Researcher: The target is a pyrin domain-containing protein from Cyprinoidei, with the sequence: MMASVKKLLVDSLKELVEADLKDFQWHLVNLYHKRISKSELEKADRLDTVDMMVKCFGPEEAVKVMVDILRKMNQNDLAEQLENEHKQAQTEGNMKTSVSVGGKLNIRK

The starting antibody Fv is: VH: QITLKESGPTLVKPTQTLTLTCTVSGFSLTDYNVNWIRQPPGKALEWLGVIKYNGTTYYNAAFMSRLTITKDNSKNQVVLTMNNMDPVDTATYYCARRSNGDGDGGFDYWGQGTLVTVSS VL: DIQMTQSPSSLSASVGDRVTITCKASQDISTLLAWYQQKPGKAPKLLIYDAKTLHTGVPDRFSGSGYGTDFTFTISSLQPEDIATYFCQQYFLYPFTFGQGTKLEIK

Modelled complex:
Amino acid sequence: MMASVKKLLVDSLKELVEADLKDFQWHLVNLYHKRISKSELEKADRLDTVDMMVKCFGPEEAVKVMVDILRKMNQNDLAEQLENEHKQAQTEGNMKTSVSVGGKLNIRK
Amino acid sequence: QITLKESGPTLVKPTQTLTLTCTVSGFSLTDYNVNWIRQPPGKALEWLGVIKYNGTTYYNAAFMSRLTITKDNSKNQVVLTMNNMDPVDTATYYCARRSNGDGDGGFDYWGQGTLVTVSS
Amino acid sequence: DIQMTQSPSSLSASVGDRVTITCKASQDISTLLAWYQQKPGKAPKLLIYDAKTLHTGVPDRFSGSGYGTDFTFTISSLQPEDIATYFCQQYFLYPFTFGQGTKLEIK
């Protein structure tokens, strides 16, 4: 479950160019500053950002937080893809942990 | 010029505490994560832990009870402390920097390594 | 822990040959895999990160590919200076783990 969630979160941030990653981190600090401070993310790469989110929020809340921020950034297709993949992973997780190979966030294919 | 260099004792008796210092140059410890990795003779590399740019640490659970990583940003030093050494801990110990700010990279700079022998 | 299994454990090839090494992760690691070169008595040197991205200054005869669990490292035309042991490494989950290595020799 955590490994499955981490993969979804990492794959989502890999879709962001560096400028959008910094914008994501800015939103993360500004909206959730009681949980994550600027100093904790100032030099974070994509992996450090995901590690911090899972540590601070837990895997399920971290997905919701990322979806929320992506929508605030007008990354609505990416937010929808992440949300749908998470719902699908939860369904598969009720029977077994799933390791999905695919076009990352193109779940409607 | 980016460098890392491990220093400390090369011979340790069983049960003693190992302290290794990684001295870095050419980059700031407030910008990069520094990892400790070891390589027993003739064996695969084994990751021990990381201290991140912000001071957060993660450890390999196999060593977590006896391993501490600290740093002093102003001295450019990262310190590995490993308690209760055993002959199976004989290895070359490396510190390495993880690439940061350029994307999701691997360990782009390594120290030369220091062989630590644990024997009576 | 994620186990990284390399194949082959050793190989011998001629200058100019195409060399392929594979690495299999015990679970999906996305693209969070690096390849290193290690010469005797030296620290590892990063060649490839993110499965296929060449590290700065690495010759383009080196390449990598893969996603998920199956990864491939290729030297398109082997050079004399490529004698080394090559390791894969996952950096997806702690603890980060390495393959056992592939020793490459030149005939």

Modeller: All structures and effects on binding here are computed predictions, not measurements.

Researcher: Numbering each chain sequentially, what happens with heavy p.Tyr53Arg in CDR-H2 and light p.Thr31Glu in CDR-L1?

Modeller: Predicted affinity falls sharply from the starting design. Heavy Tyr53 lies against target Glu40, Lys43, Ala44 and Asp48 and hydrogen-bonds to the Glu40 backbone, while light Thr31 hydrogen-bonds to target Lys14. The mutant cannot be placed reliably, so its contacts are unknown, and neither edit can be blamed alone.

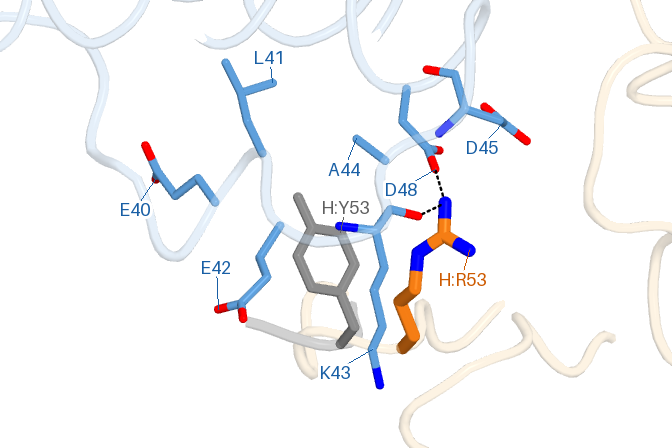
Heavy p.Tyr53Arg near target Glu40, Lys43 and Asp48, with the old side chain gray, the new one orange and target residues blue. These views use one predicted model apiece and draw its polar contacts as dashes; the text goes by what most predictions agree on, which may be fewer bonds.

Researcher: And light p.Phe92Trp, in CDR-L3?

Modeller: It is predicted to bind far worse. Phenylalanine rests against target Ala3, Lys6 and Lys7, and its backbone hydrogen-bonds to Lys6. With tryptophan, no dependable arrangement emerges, perhaps because the larger ring does not fit against this helix.

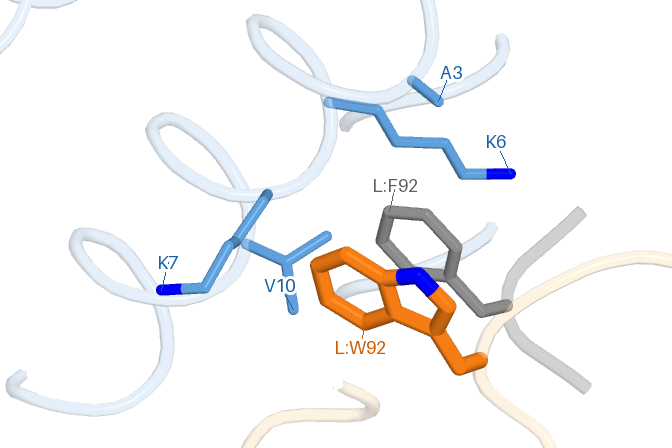
Light p.Phe92Trp beside target Ala3, Lys6, Lys7 and Val10.

Researcher: What about heavy p.Arg98Asn in CDR-H3, with light p.Tyr91Trp and p.Phe92Gln in CDR-L3?

Modeller: The modelled interface deteriorates severely. Heavy Arg98 forms salt bridges with target Asp45 and Asp48 and, like light Tyr91, touches target Leu47. Neutral asparagine cannot make those bridges, but the ring at light 91 also grows and light 92 turns polar. With the docking uncertain, these effects cannot be separated.

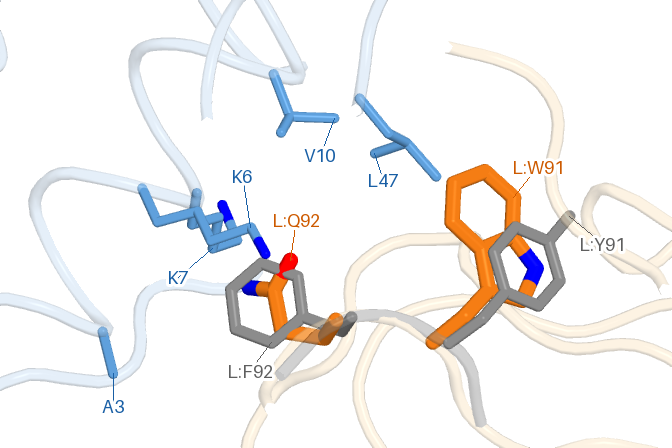
Light p.Phe92Gln and p.Tyr91Trp, overlaid on the earlier pose near target Lys6, Lys7 and Leu47.

Researcher: How does heavy p.Asn100Tyr, in CDR-H3, fare?

Modeller: It underperforms in silico. Asparagine only grazes target Lys43, Ala44 and Asp45, so lost contacts explain little. The mutant has no reliable placement, and tyrosine may be too large beside this target loop.

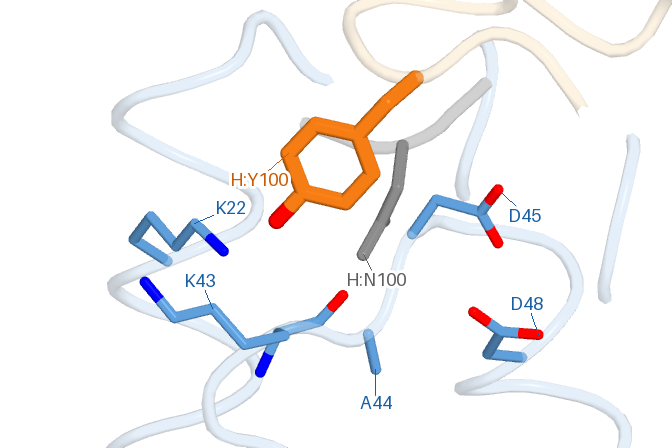
Heavy p.Asn100Tyr beside target Lys43, Ala44 and Asp45.

Researcher: What of heavy p.Tyr53Glu, paired with light p.Tyr94Asn in CDR-L3?

Modeller: The pair is predicted to be very harmful, so the starting Fv remains the working design. It removes both the heavy Tyr53 ring and the light Tyr94 side chain, a hydrogen-bond partner of target Asp51. Target Glu40 and Asp48 might repel the glutamate, but the new geometry is unresolved and either edit could be responsible.

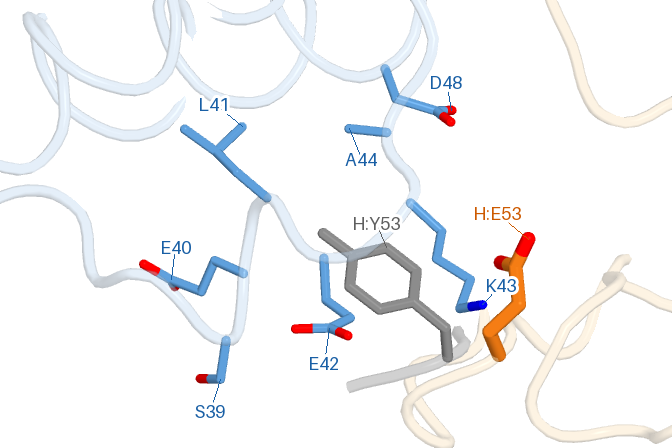
Heavy p.Tyr53Glu near target Glu40, Lys43, Ala44 and Asp48.

Researcher: And light p.Thr53Lys, in CDR-L2?

Modeller: Predicted affinity rises, and this mutant becomes the working design. Neither threonine nor lysine touches the target consistently, so the contacts do not explain the gain.

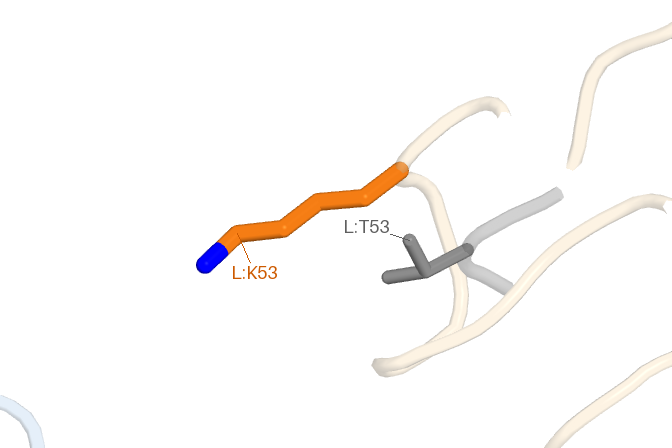
Light p.Thr53Lys, with no target residue close enough to be drawn.

Researcher: What comes of heavy p.Tyr53Ser, heavy p.Asp102Ser in CDR-H3, and light p.Phe92Arg together?

Modeller: That mutant is predicted to bind worse than the working design. Heavy Asp102 merely brushes target Arg46, whereas the other edits remove aromatic packing around target Lys43 and Lys7. Losing the rings is a plausible cause, though there is no trustworthy pose to confirm it.

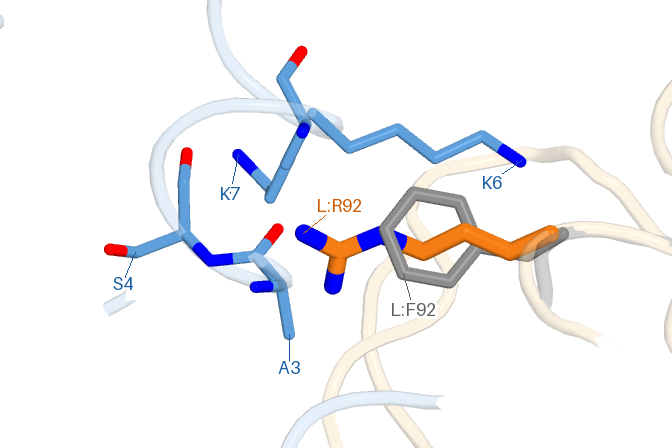
Light p.Phe92Arg, overlaid on the earlier pose near target Ala3, Lys6 and Lys7.

Researcher: How about heavy p.Thr57Leu, in CDR-H2?

Modeller: It is predicted to be harmless but no help, and is not kept. Threonine hydrogen-bonds to the backbone of target Arg108, while leucine finds no lasting contact. That bond apparently contributes little.

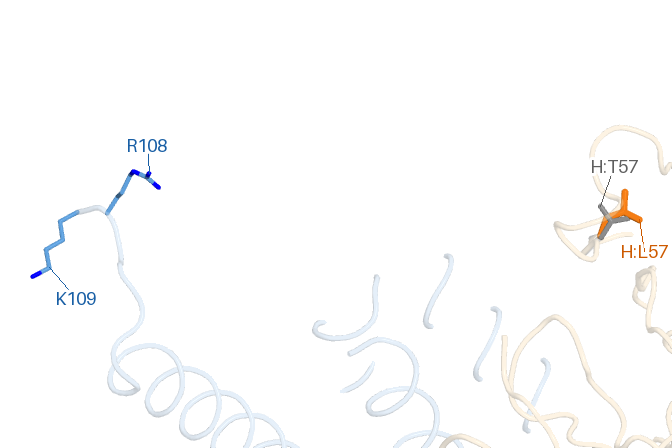
Heavy p.Thr57Leu near target Arg108 and Lys109.

Researcher: What does heavy p.Arg98Gly do?

Modeller: Predicted affinity falls. The salt bridges to target Asp45 and Asp48 disappear, and glycine, lacking a side chain, offers no steady replacement. As a lone edit, it suggests that this acidic patch needs a positive partner.

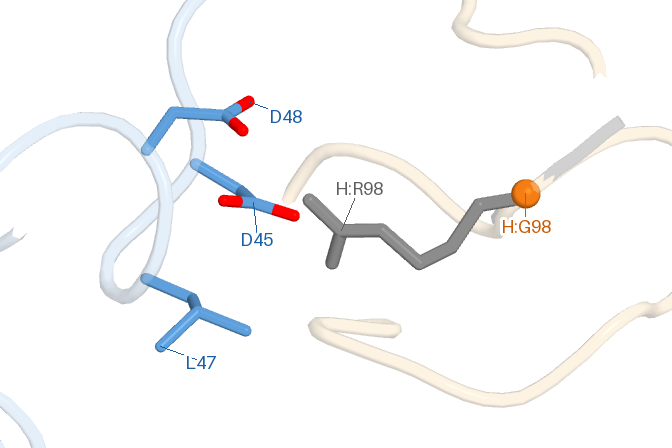
Heavy p.Arg98Gly beside target Asp45, Leu47 and Asp48.

Researcher: And heavy p.Arg98Leu, at the same position?

Modeller: It underperforms badly in silico. Leucine cannot form the salt bridges either, and now the whole docking becomes uncertain. A hydrophobic group may cost more than a gap because it shields the target's aspartates from water without balancing their charge.

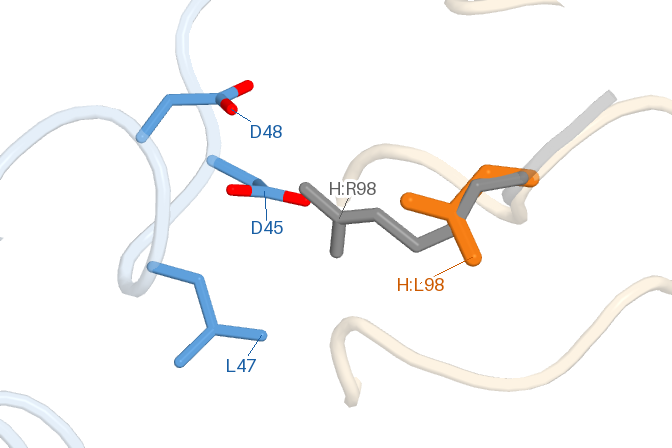
Heavy p.Arg98Leu beside target Asp45, Leu47 and Asp48.

Researcher: What about light p.Phe92Arg on its own?

Modeller: This mutant is predicted to bind much worse. The ring against target Ala3, Lys6 and Lys7 gives way to a positive charge, and no convincing pose remains. Repulsion from those lysines is a reasonable guess. The earlier triple mutant containing this edit loses less, which the contacts do not explain.

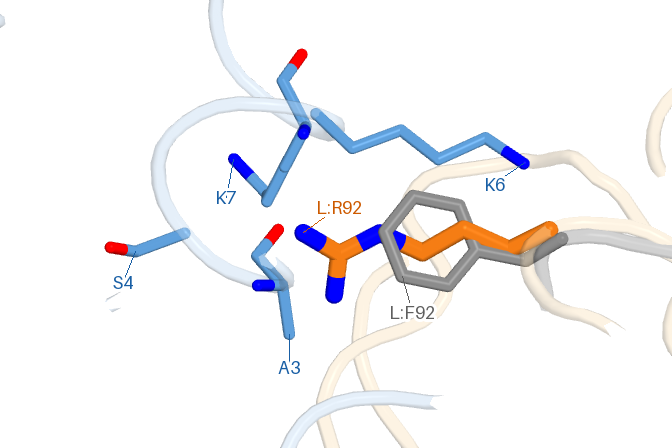
Light p.Phe92Arg, superimposed on the earlier pose beside target Ala3, Ser4, Lys6 and Lys7.

Researcher: How does heavy p.Lys52Trp, in CDR-H2, fare with light p.Phe92Leu?

Modeller: The modelled interface improves greatly, and both edits join light Lys53 in the working design. At heavy 52, salt bridges with target Asp48 and Asp51 are exchanged for a broad ring lying against those residues and Met52. Light Leu92 still meets target Lys6 and Lys7 and reaches Val10, though the Ala3 contact and the backbone bond to Lys6 go.

The Fv also shifts. Heavy Tyr53 gains a hydrogen bond to the backbone of target Ala44, while heavy Asp31, Tyr53 and Tyr58 lose packing against target Lys43, Asp48 and Leu105, respectively. A better nonpolar fit may underlie the gain, but neither edit can take sole credit.

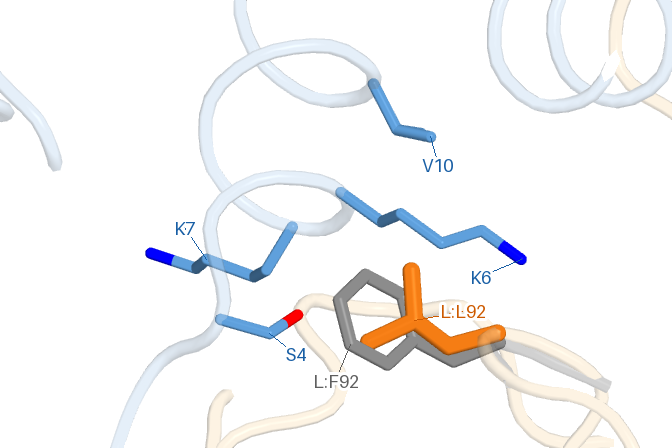
Light p.Phe92Leu near target Lys6, Lys7 and Val10, with the old binder overlaid on the new pose.

Researcher: And heavy p.Gly103Pro, in CDR-H3?

Modeller: Predicted affinity is essentially unchanged, so the working design keeps glycine. Proline leans on target Arg46, where glycine has no stable contact, and heavy Asp31 regains its packing against target Lys43. However, light Leu32 loses touch with target Leu47, so the changes may cancel.

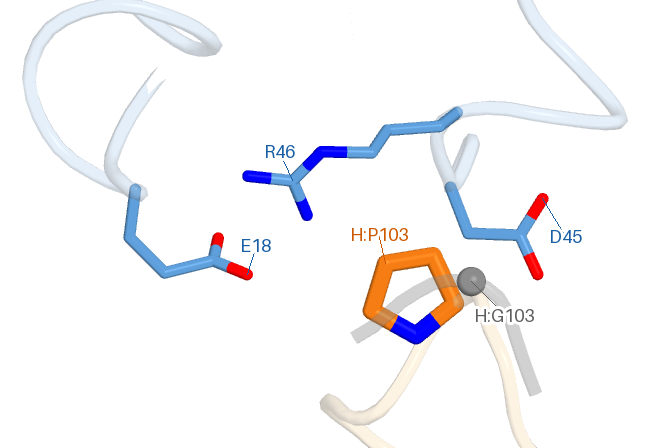
Heavy p.Gly103Pro near target Glu18, Asp45 and Arg46.

Researcher: What happens with heavy p.Asp31Gln, p.Tyr58Lys and p.Arg98Trp, one in each heavy CDR?

Modeller: Together they are predicted to be severely harmful. Heavy Asp31 gives up its charge pairing with target Lys43, and heavy Arg98 its pairing with target Asp45 and Asp48. Heavy Tyr58 only skims target Asp51 and Lys55. The mutant's contacts cannot be established, but the loss agrees with every other replacement of heavy Arg98.

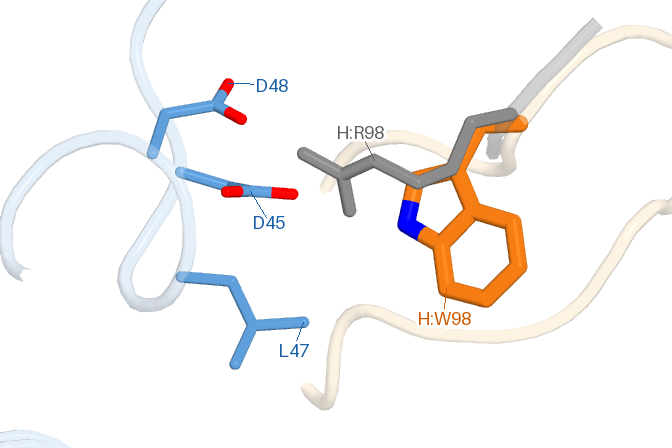
Heavy p.Arg98Trp beside target Asp45, Leu47 and Asp48.

Researcher: And heavy p.Asn33His, p.Tyr58Ala and p.Asn100His, again one in each heavy CDR?

Modeller: This mutant outperforms the working design in silico and replaces it. Heavy His33 preserves asparagine's hydrogen bond to target Asp48. Heavy Ala58 sits against target Leu105, replacing tyrosine's glancing contacts. Heavy His100 hydrogen-bonds to the backbone of target Lys43 and presses against Asp45, both of which asparagine hardly reaches.

The pose moves too. The heavy Thr30 backbone bonds to target Lys43, and heavy Tyr59 and Met64 meet target Arg108 and Asn106, respectively, while light Leu92 leaves target Val10. The small alanine may let the target's C-terminal segment approach, but each edit's share is unknown.

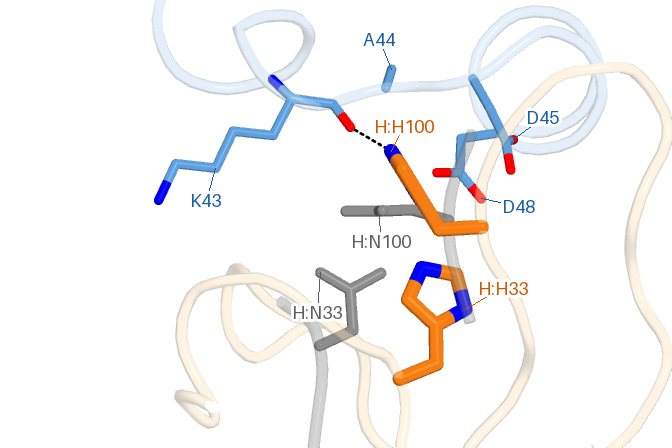
Heavy p.Asn100His and p.Asn33His near target Lys43, Ala44, Asp45 and Asp48.

Researcher: Which design comes out best overall?

Modeller: That last mutant, which is predicted to bind far better than the start. It carries heavy p.Asn33His, p.Lys52Trp, p.Tyr58Ala and p.Asn100His, with light p.Thr53Lys and p.Phe92Leu.

Its sequence is: VH: QITLKESGPTLVKPTQTLTLTCTVSGFSLTDYHVNWIRQPPGKALEWLGVIWYNGTTAYNAAFMSRLTITKDNSKNQVVLTMNNMDPVDTATYYCARRSHGDGDGGFDYWGQGTLVTVSS VL: DIQMTQSPSSLSASVGDRVTITCKASQDISTLLAWYQQKPGKAPKLLIYDAKKLHTGVPDRFSGSGYGTDFTFTISSLQPEDIATYFCQQYLLYPFTFGQGTKLEIK

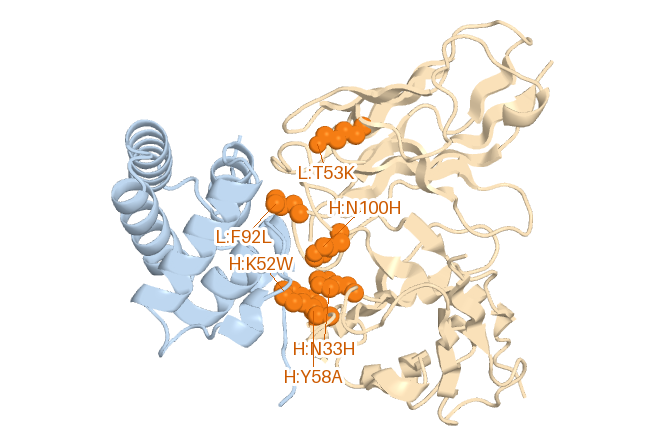
The whole final complex, with the target pale blue, the binder pale orange and side chains that differ from the start as orange spheres.

Researcher: What does this target want from a binder?

Modeller: The predictions most clearly favor arginine at heavy 98, pairing with target Asp45 and Asp48. Around it, they favor aromatic rings at heavy 52 and 53, hydrogen-bonding histidines at heavy 33 and 100, and a small residue at heavy 58 against target Leu105, although these preferences rest on combined edits.

On the light chain, they favor a medium-sized hydrophobic residue at 92, against target Lys6 and Lys7, and lysine at 53, for no evident structural reason. The best model also retains light Tyr91 against target Leu47, and salt bridges from light Asp28, light Asp50 and heavy Asp31 to target Lys7, Lys14 and Lys43, respectively. None of those is tested alone.

The predictions argue against neutral residues at heavy 98, tryptophan or arginine at light 92, tyrosine at heavy 100 and, less certainly, removing the ring at heavy 53. They do not require every salt bridge to stay, since the largest modelled gain includes trading those of heavy Lys52 for packing.